The target is a beta-lactamase hydrolase-like protein from Alphaproteobacteria, possibly a single domain of it. Its binding site spans several helices and their neighbouring loops, mixing hydrophobic and polar surface.

Target sequence: MTDFRTLDPDFYVAAQIDHDDLVAARDNGVRLVICNRPDGEDEGQPDAQTVAEWAKDLGLSFMHLPISGGRFGPETVAAMQKTLDEDVKKGEAVLAYCRSGTRSATLWALASVASGRQSTDQVIALAQTAGYDLKPLSQILHGLGSGNNSKN

The starting design, a 71-residue minibinder: QSTTATSTLKFLQLAQSAYTARTSSKKKKKKKKKEDLSIFAKEAKEYGFSEEFNEENMEALFKFFKKLEED

Folding the sequences together gives this model.
């Protein structure tokens, strides 16, 4: 059983999940699953389509939003922003996964700060509690959160 | 550069590319690290990050990119 790491009361991240993990996620109130892995990273990795079919059979929504090589494009961040803004509502929870959860946690932090949902300090503290050290991204996250508020 | 969020994400991509170029050139000297920092700091300033980026921050960020790549 893969551990679900809580980043926010309505947002979890995990390493690669299997079918039993999806059943547990549903039972814990997850309504949307996000796969942040490209297909074919590891032998035996279920393709995103396979996980999507499992999610559908369990009544869960699914999104494939792959992050290759740890690179976050503007479109990928924007897609996560939109998903968080539209799908994260009272009582709805999201599970995002990659190989270890690090890419998923990072994308969540970028999107959360870019959307104004949380501050840089908030996302770093939440990620740290979940076991992900995002402090090295502090300057980039601060730039996203400050927008045009910088005086200089 | 008026769109700070877009500029910040472009800087993230540029920083990732600098990391990739550095790891392809495994025989970098300390002097070349200082040159990389200077270029990186200038790019950060153009994208609105100012003088807060230093060698320590750059190295921490590159170690984090390695972690992401290995994830």
């Amino acid at each position: 059983m893969t551990d679900f790491r809580t980043l926010d009361p309505d947002f979890y991240v995990a390493a690669q999940i299997d079918h039993d993990d999806l059943v547990a996620a549903r039972d814990n109130g997850v309504r949307l699953v996000i796969c942040n892995r490209p297909d074919g990273e590891d032998e035996g990795q279920p393709d995103a389509q396979t996980v999507a079919e499992w999610a559908k059979d369990l009544g869960l929504s699914f999104m494939h939003l792959p992050i290759s090589g740890g690179r976050f494009g503007p479109e990928t961040v924007a897609a996560m922003q939109k998903t968080l803004d539209e799908d994260v509502k009272k009582g709805e929870a999201v599970l995002a996964y990659c190989r270890s959860g690090t890419r998923s946690a990072t994308l969540w932090a970028l999107a959360s700060v870019a959307s104004g949902r949380q501050s840089t300090d908030q996302v770093i503290a939440l990620a740290q509690t979940a076991g992900y050290d995002l402090k090295p991204l502090s300057q980039i996250l601060h730039g996203l959160g400050s927008g045009n508020n910088s005086k200089n | 550069q008026s769109t700070t969020a877009t500029s910040t994400l472009k800087f993230l991509q540029l920083a990732q590319s600098a990391y990739t170029a550095r790891t392809s050139s495994k025989k970098k000297k300390k002097k070349k690290k200082k040159e990389d920092l200077s270029i990186f700091a200038k790019e950060a300033k153009e994208y609105g990050f100012s003088e807060e980026f230093n060698e320590e921050n750059m190295e921490a960020l590159f170690k984090f990119f390695k972690k992401l790549e290995e994830d």

All structures and binding effects here are computed, not measured. Each step mutates the best design so far and is compared with it.

Problem: Binder Glu52, in a loop, grazes target Gln139. What does Glu52→Pro do?

Solution: Computed binding is about unchanged, and the mutation is not kept. Proline also just brushes Gln139, while binder Phe49 loses its contact there. The glutamate seems to contribute little in this design.

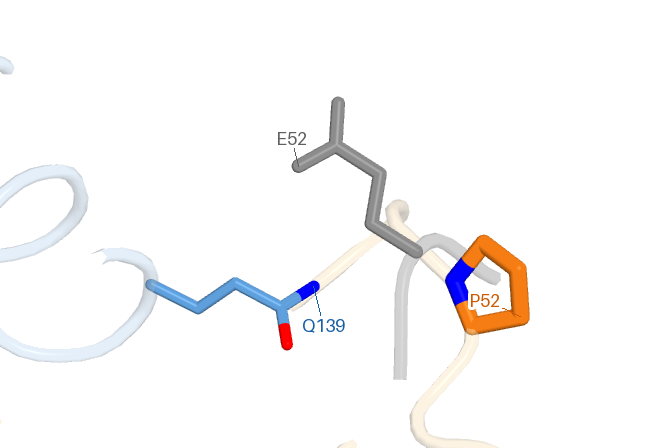
Glu52→Pro beside target Gln139, with the old side chain gray, the new one orange and target residues blue. Each close-up shows one of several predicted models, with close polar atoms joined by dashes; the text counts only contacts that most of the models share.

Problem: Asn57, on the binder's third helix, lies at the edge of target Gln139. How does Asn57→Val fare?

Solution: Expected affinity stays about level, so Asn57 remains. Valine packs against Gln139 and binder Ser17 hydrogen-bonds to target Arg71, but contacts with target Pro74 and Ile140 lapse, perhaps cancelling the gains.

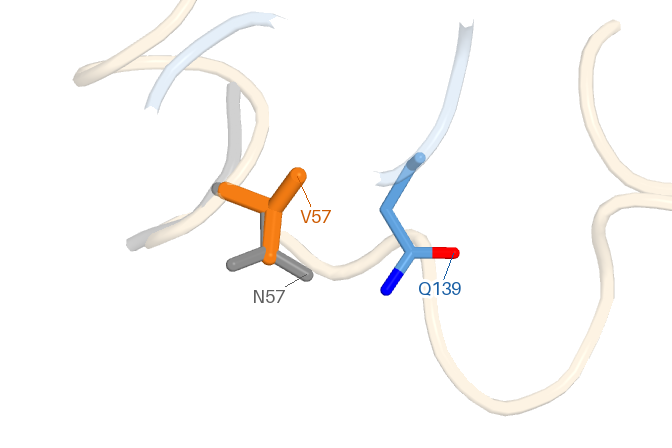
Asn57→Val next to target Gln139.

Problem: Binder Thr4 rests on target Gly147, and binder Phe64 on target Thr106, Leu134, Pro136 and Leu137. What follows from Thr4→His/Phe64→Trp?

Solution: The variant is expected to be a weaker binder and is dropped. Histidine hydrogen-bonds to the backbone of target Gly143, and tryptophan trades Leu134 for target Phe72. Binder Gln13, Phe49 and Leu61 lose contacts, so the added bulk may unseat the binder, though neither mutation is isolated.

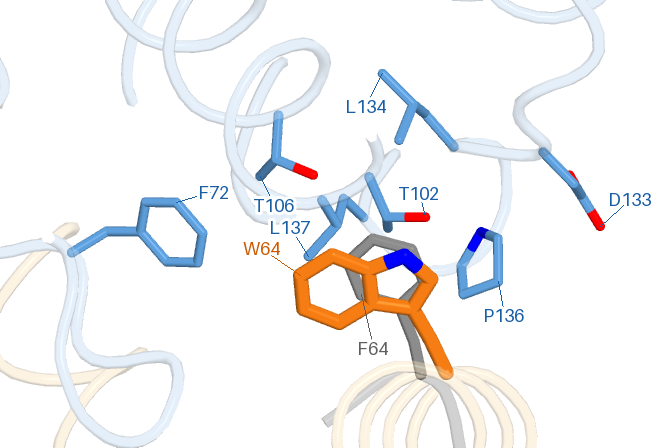
Phe64→Trp among target Phe72, Thr106, Leu134, Pro136 and Leu137.

Problem: Binder Leu61, on the third helix, sits against target Ile140. What is the effect of Leu61→Phe?

Solution: Computed binding goes down, and leucine stays. The ring reaches target Leu137 as well as Ile140, so the contacts do not explain the loss. A rigid aromatic group may fit less comfortably here.

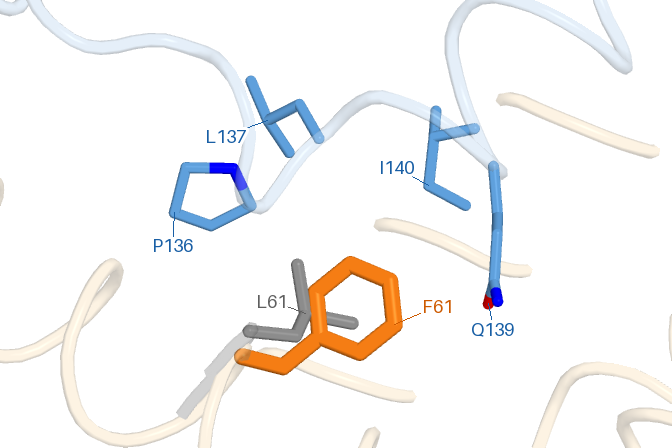
Leu61→Phe near target Leu137 and Ile140.

Problem: On the binder's first helix, Leu9 covers target Pro74, Val77 and Leu144, while Thr20 skims target Arg71. What about Leu9→Arg/Thr20→Tyr?

Solution: The pair is expected to reduce affinity and is discarded. Tyrosine lies against Arg71 and hydrogen-bonds to the backbone of target Gly69, but the new arginine makes no lasting contact. Replacing leucine with a charge on this hydrophobic patch is the likelier cost.

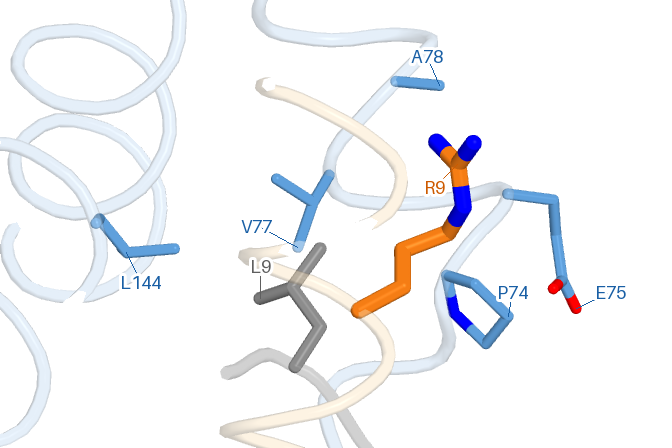
Leu9→Arg by target Pro74, Val77 and Leu144.

Problem: Binder Phe64 covers the patch around target Pro136. The binder's terminal Asp71 hydrogen-bonds to target Arg99, Ser100 and Arg103, and forms a salt bridge with Arg103. How does Phe64→Ile/Asp71→Asn compare?

Solution: A weaker binder is predicted, and neither mutation is kept. Isoleucine holds most of the patch but loses target Thr106, and asparagine engages only Ser100. Removing the side-chain charge probably hurts, since this pocket offers arginine and backbone NH groups suited to a carboxylate, but isoleucine may share the blame.

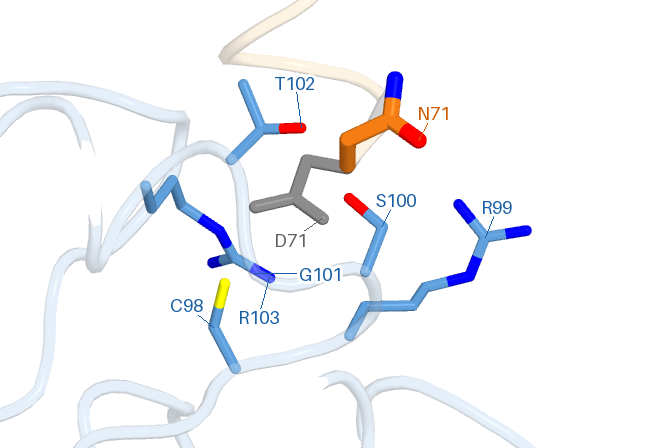
Asp71→Asn beside target Arg99, Ser100, Thr102 and Arg103.

Problem: Binder Ser17 and Tyr47, on the first and second helices, have no steady contact with the target. What comes of Ser17→Glu/Tyr47→Leu?

Solution: Computed binding goes up, and both mutations are carried forward. Glu17 just reaches target Arg71, while Leu47 stays off the target. Binder Glu52 settles against target Gln139, as binder Leu12 and Phe49 lose contacts. Charge attraction to Arg71 or altered packing within the binder could be responsible; the contacts do not settle which.

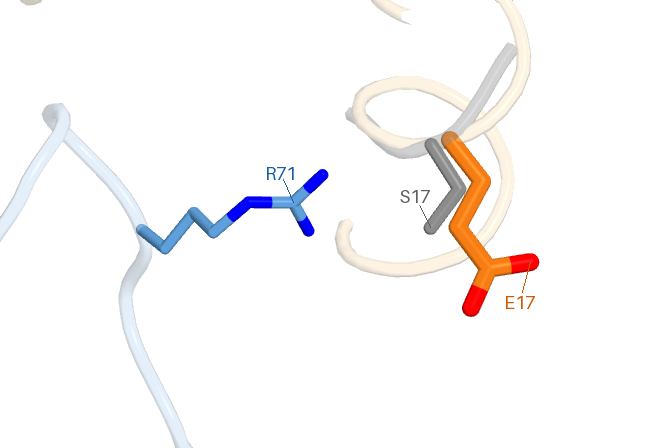
Ser17→Glu near target Arg71.

Problem: Binder Ser2 grazes target Gly147, and binder Asp71 is anchored among target Arg99, Ser100, Thr102 and Arg103. What does Ser2→His/Asp71→Glu do?

Solution: Expected affinity falls, so the pair is set aside. Histidine finds no steady partner. Glutamate keeps the charge and hydrogen-bonds to Ser100 and Thr102, yet loses the Arg103 salt bridge. Its extra methylene plausibly misplaces the carboxylate, though the two mutations cannot be separated.

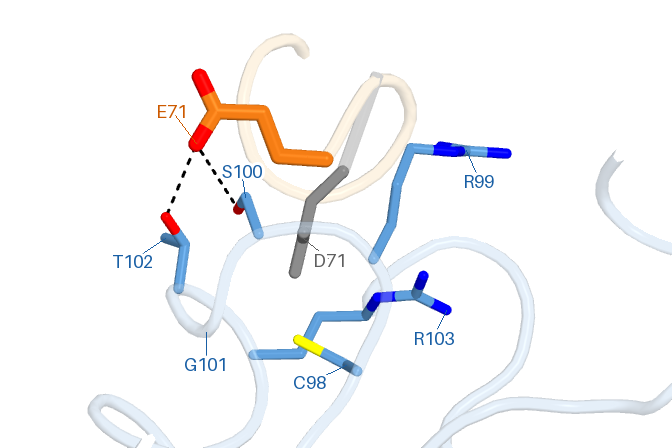
Asp71→Glu among target Arg99, Ser100, Thr102 and Arg103.

Problem: Binder Glu51, in a loop, has no lasting target contact. How does Glu51→Tyr fare?

Solution: It is expected to reduce affinity, and Glu51 stays. Tyrosine packs against target Gln139 while binder Glu52 loses that contact, so one may simply displace the other. Contacts are also gained elsewhere, leaving the decline largely unexplained.

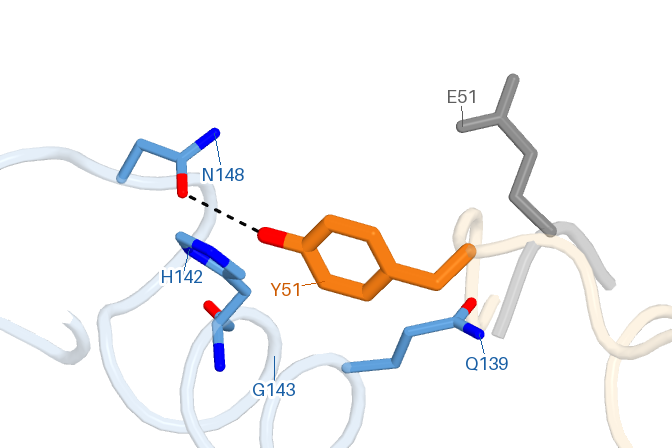
Glu51→Tyr near target Gln139, His142 and Gly143, with the old binder laid onto the new pose.

Problem: Binder Phe64 still rests on target Thr106, Leu134, Pro136 and Leu137. What happens with Phe64→Leu?

Solution: This is expected to be a stronger binder and becomes the best design so far. Leucine touches only Pro136 and Leu137, but binder Ala60 now meets Pro136, binder Leu61 reaches Leu137, and binder Leu12 regains target Leu110. The smaller hydrophobic side chain probably lets its neighbours seat more closely.

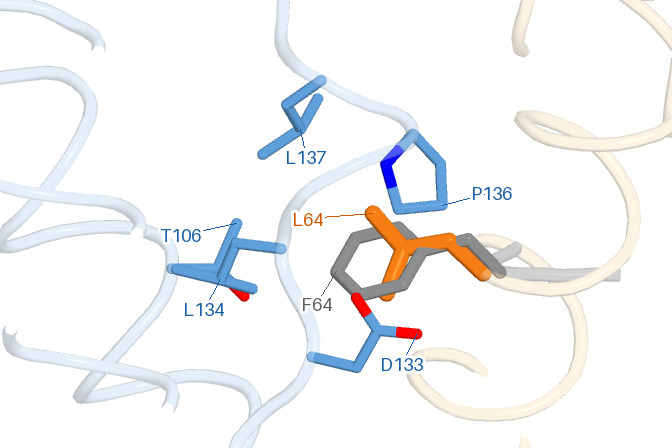
Phe64→Leu by target Thr106, Leu134, Pro136 and Leu137.

Problem: Binder Asn57 brushes target Pro136 and Gln139, and binder Leu61 lies on target Leu137 and Ile140. What results from Asn57→Pro/Leu61→Val?

Solution: Computed binding goes down sharply, and both are rejected. Proline has no steady contact, and valine touches Pro136 in place of leucine's partners. Proline lacks the backbone NH that helices use and valine has a shorter reach, so both helix distortion and lost packing are plausible.

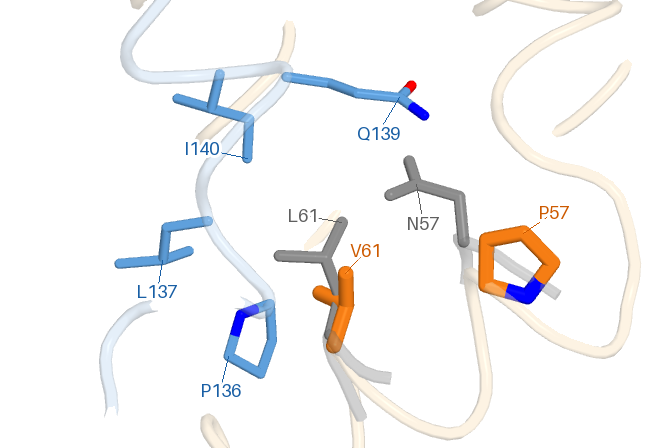
Asn57→Pro/Leu61→Val facing target Pro136, Leu137, Gln139 and Ile140.

Problem: Binder Glu52 leans on target Gln139, and binder Asp71 pairs with target Arg103. What is the effect of Glu52→Val/Asp71→Glu?

Solution: The variant is expected to be a much weaker binder and is dropped. Valine keeps the Gln139 contact, while glutamate again hydrogen-bonds in the pocket without the salt bridge. The repeat strengthens the case for aspartate's length, although valine may add to the loss.

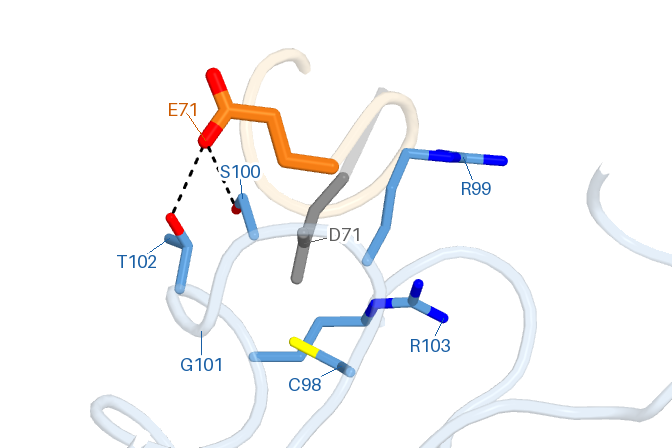
Asp71→Glu with target Arg99, Ser100, Thr102 and Arg103.

Problem: Binder Glu46 makes no steady target contact, and binder Glu69 skims target Gly69 and Gly70. What about Glu46→Lys/Glu69→Ala?

Solution: Predicted affinity declines, so both glutamates stay. The contacts are essentially unchanged and offer no explanation. A more positive binder may be less suited to the site's arginines.

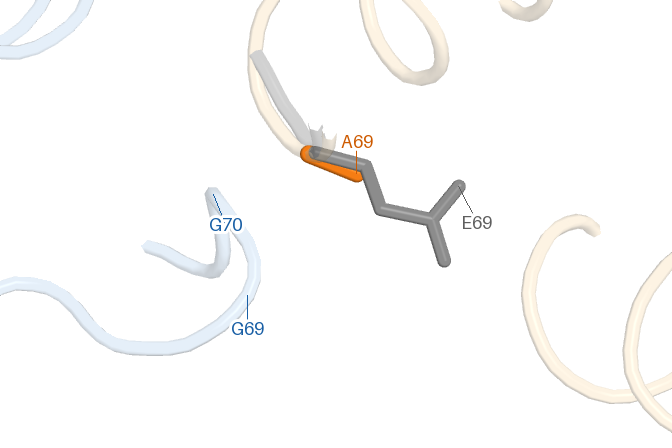
Glu69→Ala beside target Gly69 and Gly70.

Problem: Binder Gln1 and Glu51 both lack a steady partner on the target. What follows from Gln1→Met/Glu51→Tyr?

Solution: Computed binding goes down, and neither is retained. Methionine reaches target Val77 and Ala78, and tyrosine again takes target Gln139 from binder Glu52. Binder Thr8 loses a hydrogen bond to the backbone of target Gly143, and binder Leu61 leaves target Leu137. The peripheral gains seem not to repay these losses.

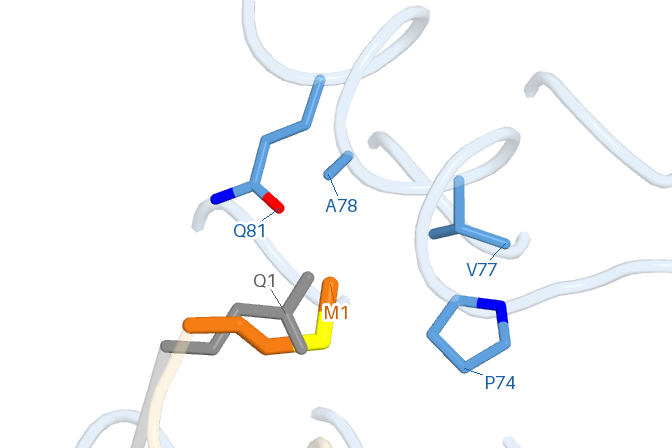
Gln1→Met near target Pro74, Val77 and Ala78.

Problem: Binder Phe11 contacts target Ile140, and binder Leu64 contacts target Pro136 and Leu137. How does Phe11→Val/Leu64→Ile compare?

Solution: The pair is expected to reduce affinity and is not adopted. Valine scarcely reaches Ile140. Isoleucine adds target Leu134, but binder Leu61 loses both Leu137 and Ile140. Either the shorter residue at 11 or the beta-branched one at 64 could loosen this hydrophobic cluster.

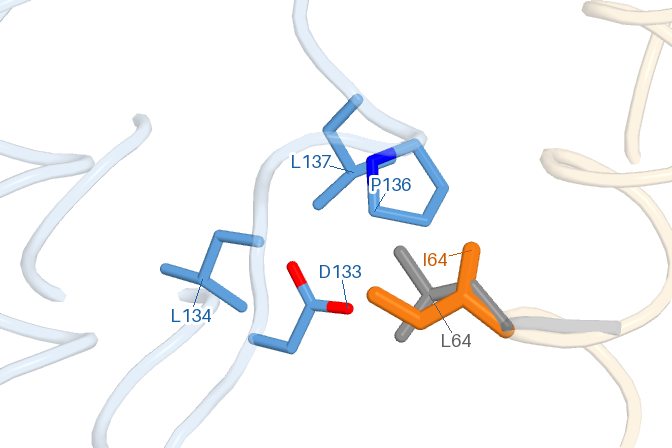
Leu64→Ile among target Leu134, Pro136 and Leu137.

Problem: Binder Glu52 rests on target Gln139, while its loop neighbour Phe53 now has no steady target contact. What does Glu52→Pro/Phe53→Leu do?

Solution: Expected affinity drops steeply, and the pair is discarded. Both new residues only graze Gln139, binder Thr8 loses its hydrogen bond, and binder Leu61 leaves target Leu137. Proline was tolerated in the starting design, so either Glu52 matters more now or Phe53 helps support the binder's fold.

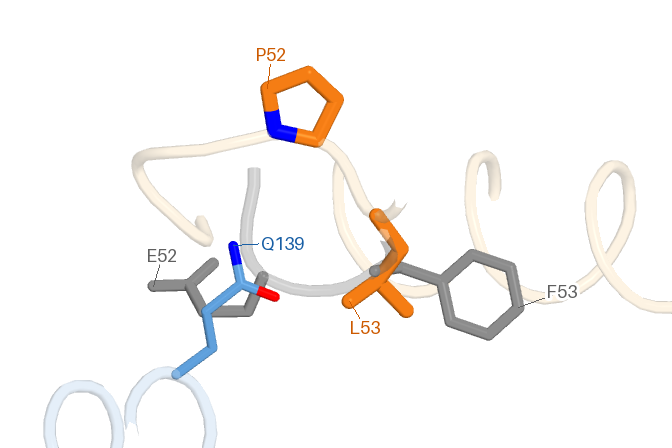
Glu52→Pro/Phe53→Leu near target Gln139, with the old binder laid onto the new pose.

The best design overall carries Ser17→Glu/Tyr47→Leu/Phe64→Leu. It is expected to be a much stronger binder than the starting design, and its interface is predicted with confidence.

Final sequence: QSTTATSTLKFLQLAQEAYTARTSSKKKKKKKKKEDLSIFAKEAKELGFSEEFNEENMEALFKLFKKLEED

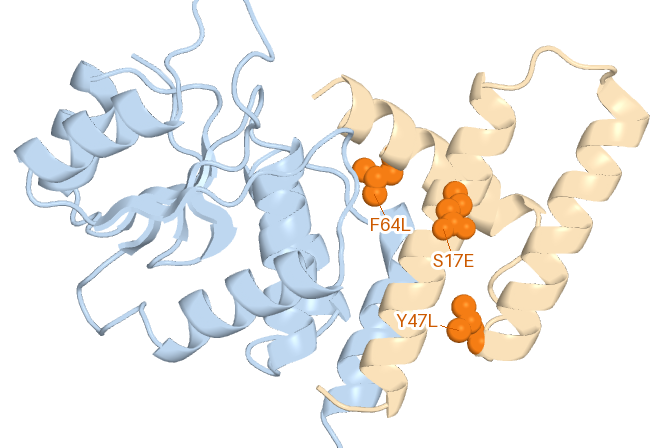
The final complex, with the target pale blue, the binder pale orange and side chains that differ from the start as orange spheres.

The predictions favor a closely fitted hydrophobic interface with a polar anchor at one end. On the binder's first helix, Thr8, Leu9, Phe11 and Leu12 cover target Pro74, Leu110, Ile140 and Leu144, and Thr8 also hydrogen-bonds to target Gly143. On the third, leucine is preferred at 61 and 64, against target Pro136, Leu137 and Ile140, while binder Leu68 meets target Phe72, Thr102, Arg103 and Thr106. The anchor is a short acidic side chain, binder Asp71, paired with target Arg103. Near target Arg71, the favored design places polar Gln16, Glu17 and Thr20.

The predictions argue against phenylalanine at binder position 61 or 64 and tyrosine at 51. Less directly, since these came in pairs, they discourage a charge at 9, valine at 11 or 61, tryptophan or isoleucine at 64, proline at 57, loss of the acids at 46 and 69, remodelling 52 and 53 together, and lengthening or neutralizing Asp71. Here, a side chain's fit with its neighbours appears to matter more than how much of the target it touches.